# Fitting an antibody to a metal-sulfur cluster assembly factor

The site on this Bacteroidota metal-sulfur cluster assembly factor posed a problem of mixed chemistry. Its loops and short helical stretches set charged side chains beside aromatic and aliphatic ones, so an antibody Fv had to cover greasy surface without stranding polar groups. All structures and outcomes here were computed, and none was tested by experiment.

Target sequence: MEIAFNDPRYSDKAIVLTALHNVMDPELFVNIIDLGLVFNIEFKGERTIVITMTFSTRACPLSDSIKMGVRNVLSMAFPEYEVDIIVVWEPEWNFTMLTPEGRKLLGLDR

Starting Fv: VH: QVQLVQSGAEMKKPGASVKVSCKASGYTSPINVIHWVRQAPGQGLEWMGWINLKSGITNYAQKFQDWVTMTRDTSINTAYMELRLRSDDTAVYYCARLGLLEGQLVLEDWGQGTLVTVSS VL: DIQMTQSPSFLSASVGDRVTITCRASQGISKKLAWYQQKPGKAPKLLIYAASNLERGVPSRFGGSGSGTEFTLTISSLQPEDFATYYCQQVFSYPQTFGPGTKVEIK

This is the structural model for those sequences.
Amino acid sequence: MEIAFNDPRYSDKAIVLTALHNVMDPELFVNIIDLGLVFNIEFKGERTIVITMTFSTRACPLSDSIKMGVRNVLSMAFPEYEVDIIVVWEPEWNFTMLTPEGRKLLGLDR
Amino acid sequence: QVQLVQSGAEMKKPGASVKVSCKASGYTSPINVIHWVRQAPGQGLEWMGWINLKSGITNYAQKFQDWVTMTRDTSINTAYMELRLRSDDTAVYYCARLGLLEGQLVLEDWGQGTLVTVSS
Amino acid sequence: DIQMTQSPSFLSASVGDRVTITCRASQGISKKLAWYQQKPGKAPKLLIYAASNLERGVPSRFGGSGSGTEFTLTISSLQPEDFATYYCQQVFSYPQTFGPGTKVEIK
Repeated sequence: MEIAFNDPRYSDKAIVLTALHNVMDPELFVNIIDLGLVFNIEFKGERTIVITMTFSTRACPLSDSIKMGVRNVLSMAFPEYEVDIIVVWEPEWNFTMLTPEGRKLLGLDR
Repeated sequence: QVQLVQSGAEMKKPGASVKVSCKASGYTSPINVIHWVRQAPGQGLEWMGWINLKSGITNYAQKFQDWVTMTRDTSINTAYMELRLRSDDTAVYYCARLGLLEGQLVLEDWGQGTLVTVSS
Repeated sequence: DIQMTQSPSFLSASVGDRVTITCRASQGISKKLAWYQQKPGKAPKLLIYAASNLERGVPSRFGGSGSGTEFTLTISSLQPEDFATYYCQQVFSYPQTFGPGTKVEIK
């Protein structure tokens, strides 16, 4: 996921992106940014961050743990903000969504 | 060459526990997740859960949530599955390594299986 | 939970025959389906992932197809070493369930 340089919230979105590197997928043990699970970061209204994201597998019982991780890291970075998480299933997660670091962490860069 | 070698067959009574080991050798993949799957005599395959050997994080099938415990010993690259046995738990218990093939998580390599017989 | 069914449950065929095994999911699973071969007394072996892709070392006589709710495994010319039970598995949603299996026997 990239943030446009002319985005009026560039600095805030960069902080969100950095914070989300601390949220781990528990099955693969790779952060959700390097897995390409985060599709969009939006600042809405006065104090709302909206995260649009997906998961690698549907109905995983550990998906609530990932969402809790997102809320926790963003509450530390933006304590006055409410976090909304929108889960989408299109496009389907696939290996082309991995960052170069994510491919390396999964052994797919060789 | 990944090999998963499991501990030998066990004979137990209902109410006892069994602990099956699964040792990975030749394993160099950064994805270090072991799934457990069982097969009752003459029956199909039943998914039990997984453990990530690096983190120790587990995910159990609901059916087994109160009966199974999965652990690991990272120093010897070994997964363990411990099950509190009931009379209908006679089965071959397999471990299998998670692989990521074209963005799909699949059970790529399997251990030889461990027969656990439960008889009164 | 997504239920998986297979047909036929058993089939008897001669060496050289074309064999087709069907797997059906209770809801759409895209192409998130794997096929496994299990010979008597042995562990399952991955044959096909993503509905149609052959695992490394799998002979080209094996083929998979399908998407959504209906999938097939085809053996274009059955060989003596293909005696086995074949299982499908959906990997779309937890729990990642297996089909009940199709046992292939030689006539």

Residues are numbered sequentially along each chain. Each mutant was built on the running best and compared with it.

## Heavy-chain L98->F; light-chain F92->W, S93->A

Heavy-chain L98 lay against target E27, while light-chain F92 and S93 both touched target R58 and hydrogen-bonded to its backbone. This mutant was far less likely to bind, by the model, and had no reliable pose. Larger rings may have crowded the site, and alanine lacked serine's hydroxyl.

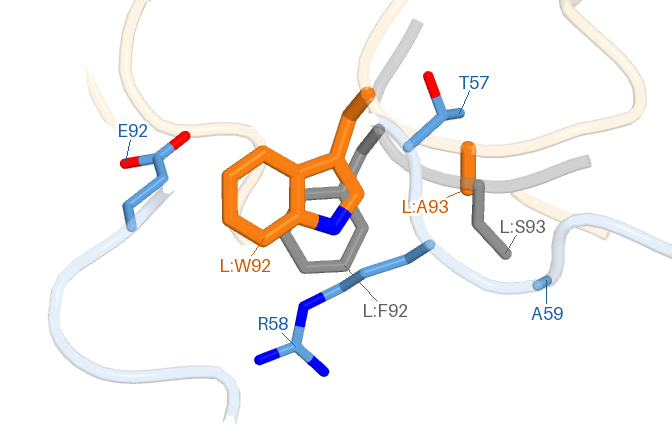
Light-chain F92->W and S93->A near target R58 and E92, with old side chains gray, new ones orange and target residues blue. Dashes in these pictures mark polar contacts in a single prediction; the discussion ignores those that don't recur across predictions.

## Heavy-chain L100->T; light-chain S93->Y

Heavy-chain L100 rested on target W93, and light-chain S93 bonded to the target's R58 backbone. The pair was predicted to weaken binding. Placement became uncertain, perhaps because threonine offered the indole less nonpolar surface or tyrosine was too large.

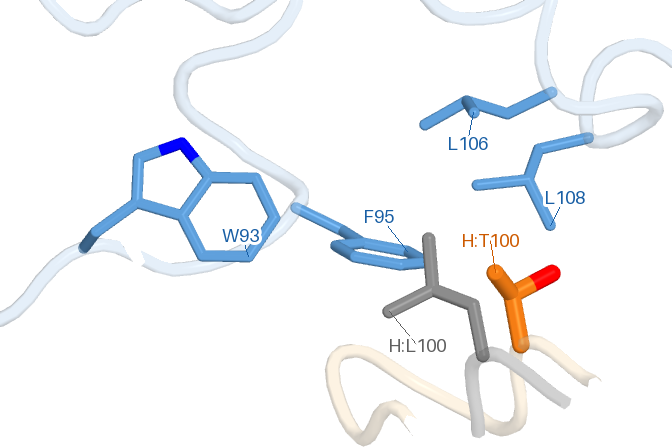
Heavy-chain L100->T near target W93, F95 and L106.

## Heavy-chain V33->E; light-chain F92->L, Q96->Y

Heavy-chain V33 grazed target E27, light-chain F92 met target R58, and light-chain Q96 brushed target T57. Predicted binding weakened sharply, leaving no dependable pose. Repulsion between the new glutamate and target E27 was one plausible cause.

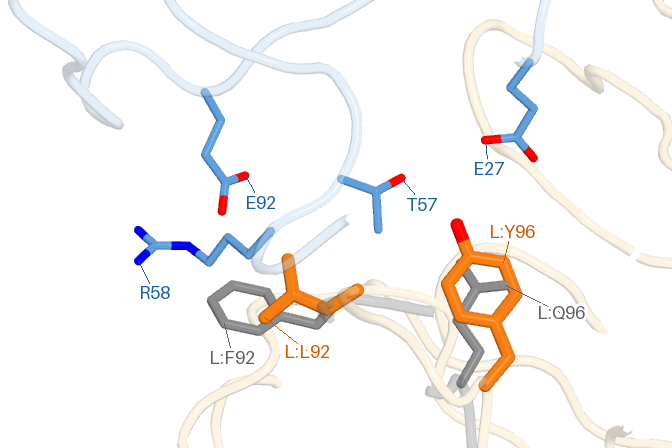
Light-chain F92->L and Q96->Y near target T57 and R58, overlaid on the earlier pose.

## Heavy-chain K54->W, L100->N, G103->F

Heavy-chain K54 leaned on target F29, L100 covered target W93, and G103 skimmed target W93 and F95. By the model, binding became much less likely. The Fv found no settled position, possibly reflecting the added bulk or a polar amide facing tryptophan.

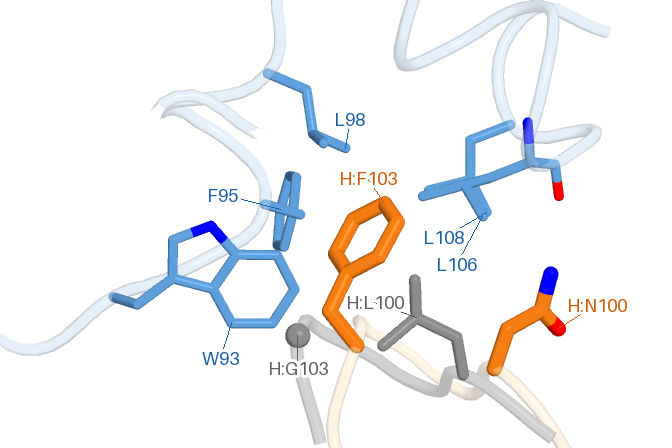
Heavy-chain G103->F and L100->N near target W93 and F95, overlaid on the earlier pose.

## Heavy-chain G103->S; light-chain F92->Y

Heavy-chain G103 lay just within reach of target W93 and F95; light-chain F92 contacted target R58, including a bond between backbones. These substitutions were predicted to strengthen binding, and the mutant became the running best.

Heavy-chain S103 met target N94 and F95, hydrogen-bonding to the latter's backbone. Light-chain Y92 kept the old contacts and added a hydrogen bond to target R58. Either hydroxyl may have helped by reaching a polar partner with little extra bulk.

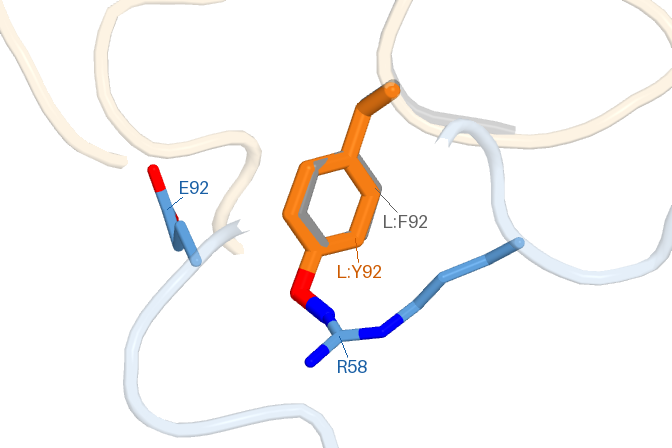
Light-chain F92->Y near target R58 and E92.

## Heavy-chain P30->R, G99->A; light-chain Q96->R

Heavy-chain P30 touched target L106 and G107, heavy-chain G99 had no lasting contact, and light-chain Q96 grazed target T57. The model made this mutant more likely to bind, and all three substitutions were carried forward.

Heavy-chain R30 also reached target L105 and formed a backbone-to-backbone hydrogen bond with target L106, perhaps because removing proline freed the loop. The other two gained no contacts. Elsewhere, light-chain S93 lost its hydrogen bond, light-chain Y94 left target P61, and heavy-chain S103 stopped packing against target F95.

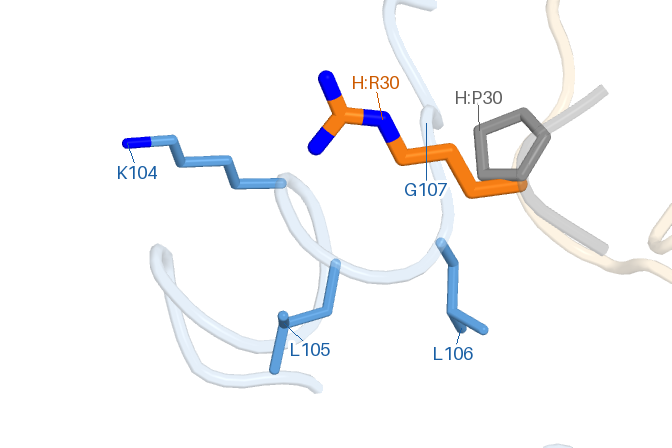
Heavy-chain P30->R near target L105, L106 and G107.

## Heavy-chain V33->Y, L101->Q; light-chain R96->T

Heavy-chain V33 and light-chain R96 lightly touched target E27 and T57, respectively; heavy-chain L101 had no steady partner. Weaker binding was predicted. The Fv adopted another pose, with heavy-chain Y33 against target P79 and hydrogen-bonded to target E80, while the other new residues made no lasting contact. Tyrosine may not have fitted the original arrangement.

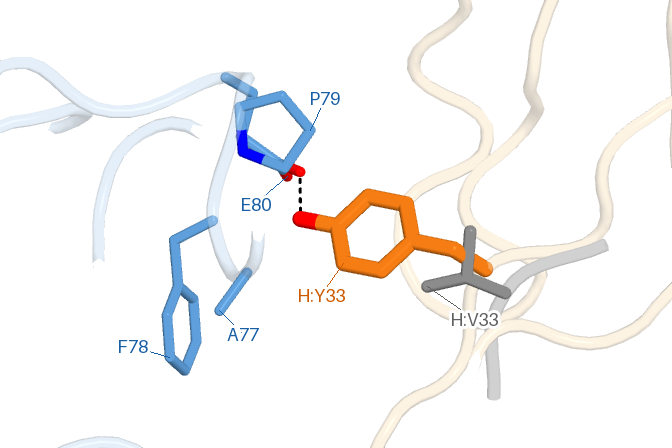
Heavy-chain V33->Y near target P79 and E80, with the old binder overlaid on the new pose.

## Heavy-chain V33->D, L98->F; light-chain Y94->R

Heavy-chain V33 and L98 bordered target E27. Light-chain Y94 hydrogen-bonded to that glutamate and the target's R58 backbone, and lay against target T57 and C60. The mutant was much less likely to bind, by the model. No credible pose emerged; an acid beside target E27 and the missing tyrosine were both suspects.

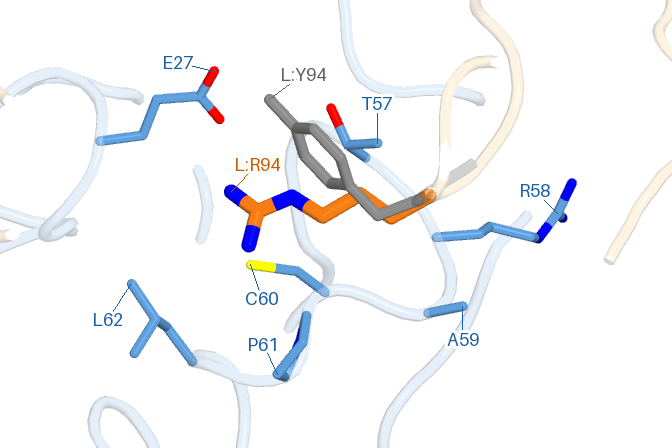
Light-chain Y94->R near target E27, T57 and C60, overlaid on the earlier pose.

## Heavy-chain N59->Q; light-chain Y94->G

Heavy-chain N59 touched target P61, and light-chain Y94 spanned target E27, T57, R58 and C60. Together the substitutions were predicted to weaken binding greatly.

Heavy-chain Q59 shifted to target L62, and light-chain G94 held nothing steadily. Target E27 gained packing from heavy-chain V33, a hydrogen bond from heavy-chain H35 and a salt bridge from light-chain R96, but these apparently could not replace the ring.

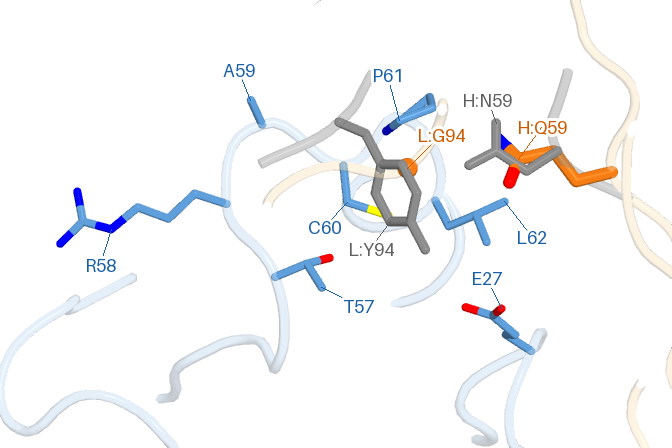
Light-chain Y94->G and heavy-chain N59->Q near target E27, C60, P61 and L62.

## Heavy-chain N32->Y, L98->M, L105->F

Heavy-chain N32 had no steady contact, L98 adjoined target E27, and L105 only skimmed target E27, L28, S56 and T57. Predicted binding strengthened, making this the running best.

Heavy-chain F105 settled against target L28 and W93, plausibly filling a nonpolar gap. Heavy-chain M98 stayed on target E27, now joined by V33, while Y32 found no partner. Light-chain K32 gained a salt bridge to target E92, and heavy-chain W50 left target P26. No substitution could be credited alone.

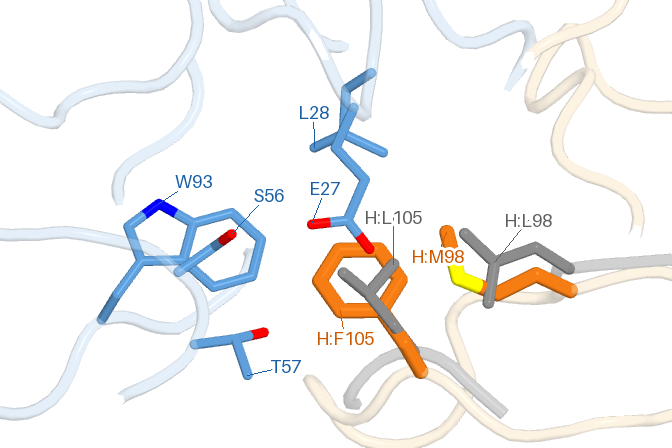
Heavy-chain L105->F and L98->M near target E27, L28 and W93.

## Heavy-chain I31->V, N52->G, S55->R

Heavy-chain I31 touched target L106, N52 hydrogen-bonded to the target's E27 backbone, and S55 met target F29. The modelled likelihood of binding fell steeply. The pose became unreliable, perhaps because glycine removed the bonding amide or arginine crowded target F29.

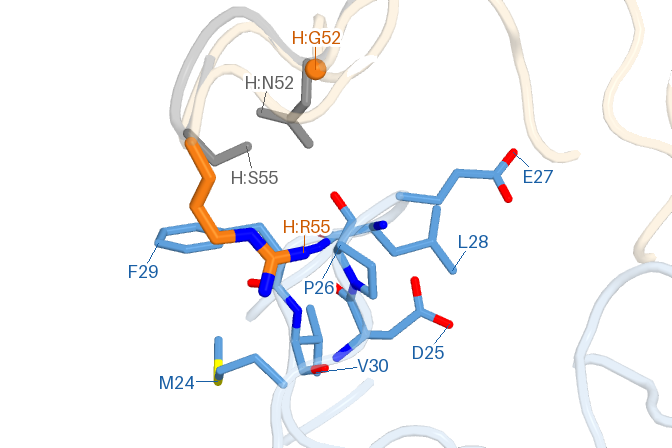
Heavy-chain S55->R and N52->G near target E27 and F29, overlaid on the earlier pose.

## Heavy-chain N52->S; light-chain Y92->G, Y94->I

Heavy-chain N52 held the target's E27 backbone, light-chain Y92 held target R58, and light-chain Y94 linked both residues. Much weaker binding was predicted, with no convincing pose. Losing an amide and both phenolic rings probably stripped away too much hydrogen bonding and packing.

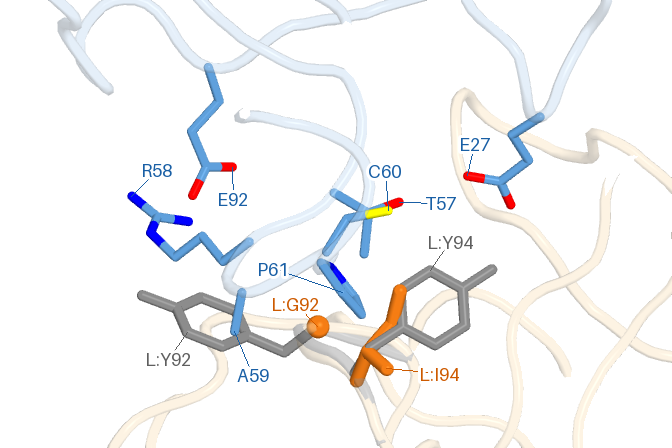
Light-chain Y94->I and Y92->G near target E27 and R58, overlaid on the earlier pose.

## Heavy-chain E102->G; light-chain K32->R, N53->S

Only light-chain K32 had a steady contact, its salt bridge to target E92. The mutant was about as likely to bind, by the model, and was not kept. Light-chain R32 preserved the bridge and bonded to the target's W93 backbone, while light-chain S30 bonded to target E92. Either cation seemed adequate.

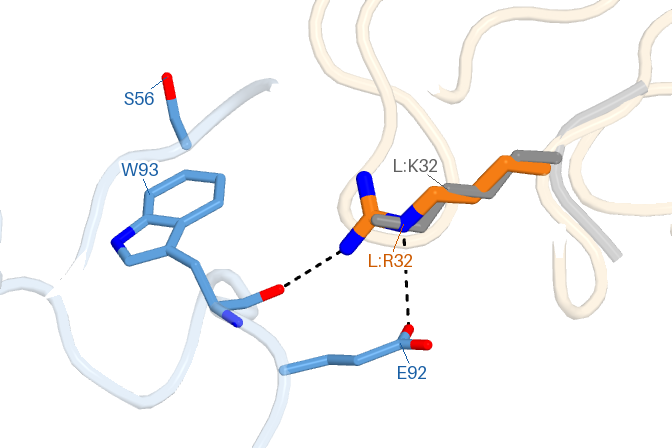
Light-chain K32->R near target E92 and W93.

## Heavy-chain K54->S, F105->Y; light-chain Y94->F

Heavy-chain K54 lay on target F29, heavy-chain F105 on target L28 and W93, and light-chain Y94 bonded to target E27. The model predicted a large loss of binding and gave no trustworthy pose. Removing the hydroxyl that served target E27 may have been costly, as may adding one to a nonpolar contact or shortening the lysine.

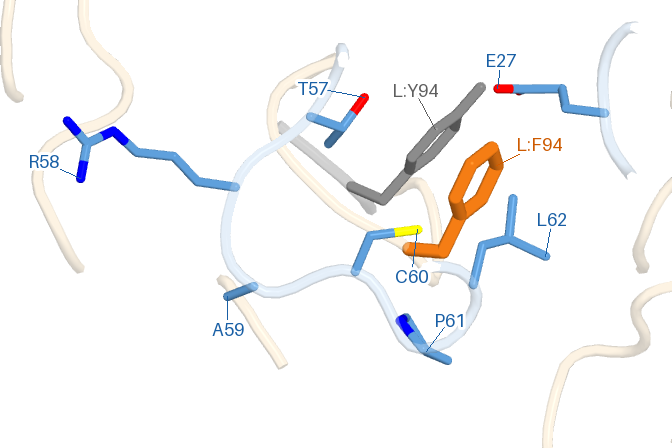
Light-chain Y94->F near target E27, T57 and C60.

## Heavy-chain Q104->N; light-chain E55->Q

Neither original residue touched the target consistently. Predicted binding was essentially unchanged, and the running best stood. The replacements also lacked contacts. Elsewhere, heavy-chain F105 reached target S56; at target E92, light-chain K32 traded its salt bridge for packing and light-chain S30 gained a hydrogen bond.

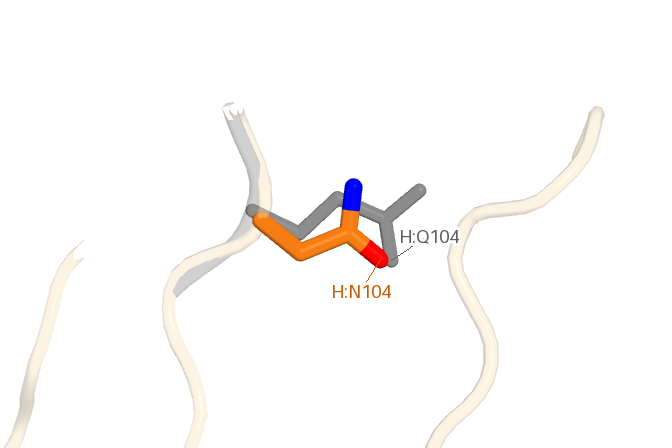
Heavy-chain Q104->N, with no target residue close enough to be drawn.

## Heavy-chain V33->I, I57->A, F105->S

Heavy-chain V33 met target E27, I57 met target P26, and F105 covered target L28 and W93. By the model, this mutant was far less likely to bind.

Heavy-chain I33 and A57 kept those partners, but S105 had none. Heavy-chain M98 and L100 lost their packing and R30 its backbone bond, despite new contacts from heavy-chain S55 and S103. The phenylalanine had perhaps braced its neighbors.

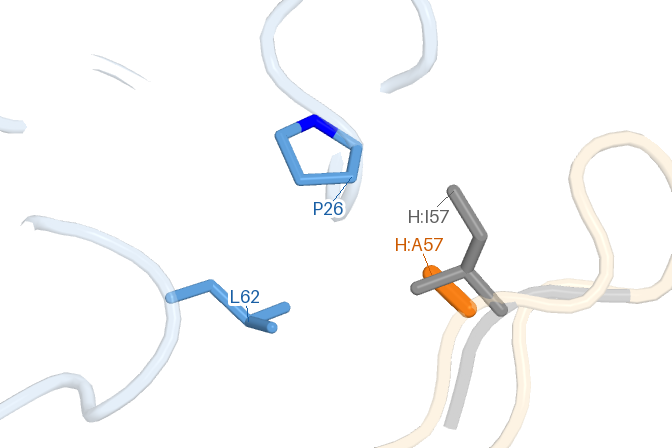
Heavy-chain I57->A near target P26 and L62.

## The resulting design

The overall best carried heavy-chain P30->R, N32->Y, L98->M, G99->A, G103->S and L105->F, with light-chain F92->Y and Q96->R. It was far more likely to bind than the starting Fv, by the model, and its interface was confidently predicted.

Final Fv: VH: QVQLVQSGAEMKKPGASVKVSCKASGYTSRIYVIHWVRQAPGQGLEWMGWINLKSGITNYAQKFQDWVTMTRDTSINTAYMELRLRSDDTAVYYCARMALLESQFVLEDWGQGTLVTVSS VL: DIQMTQSPSFLSASVGDRVTITCRASQGISKKLAWYQQKPGKAPKLLIYAASNLERGVPSRFGGSGSGTEFTLTISSLQPEDFATYYCQQVYSYPRTFGPGTKVEIK

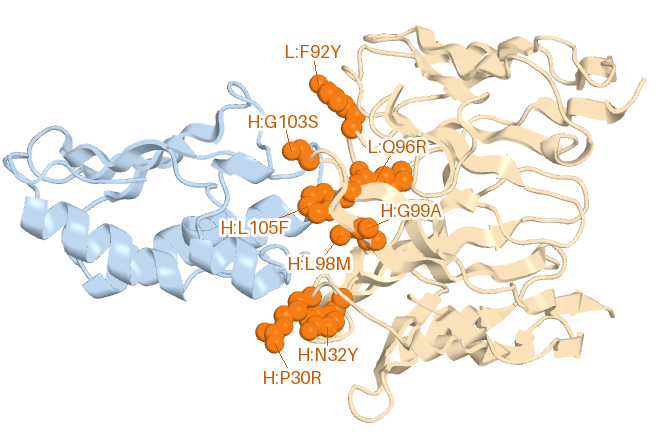
The whole final complex, with the target pale blue, the binder pale orange and side chains that differ from the start as orange spheres.

## What this target wanted

Substitutions always came in groups, so preferences at single positions remained inferences. Around target E27, the predictions favored light-chain Y94 for its ring and hydroxyl, heavy-chain N52 for its amide, and modest nonpolar side chains at heavy-chain 33 and 98. Target R58 suited tyrosine at light-chain 92, and target E92 accepted either lysine or arginine at light-chain 32.

The patch at target L28 and W93 suited hydrophobic heavy-chain F105 and L100. Nearby, small, polar heavy-chain S103 bonded to the target's F95 backbone, while heavy-chain R30 and I31 held target L106.

The predictions disfavored mutants with acids or tyrosine at heavy-chain 33, phenylalanine at heavy-chain 98, polar replacements at heavy-chain 100 or 105, or any tested substitution of heavy-chain N52 or light-chain Y94.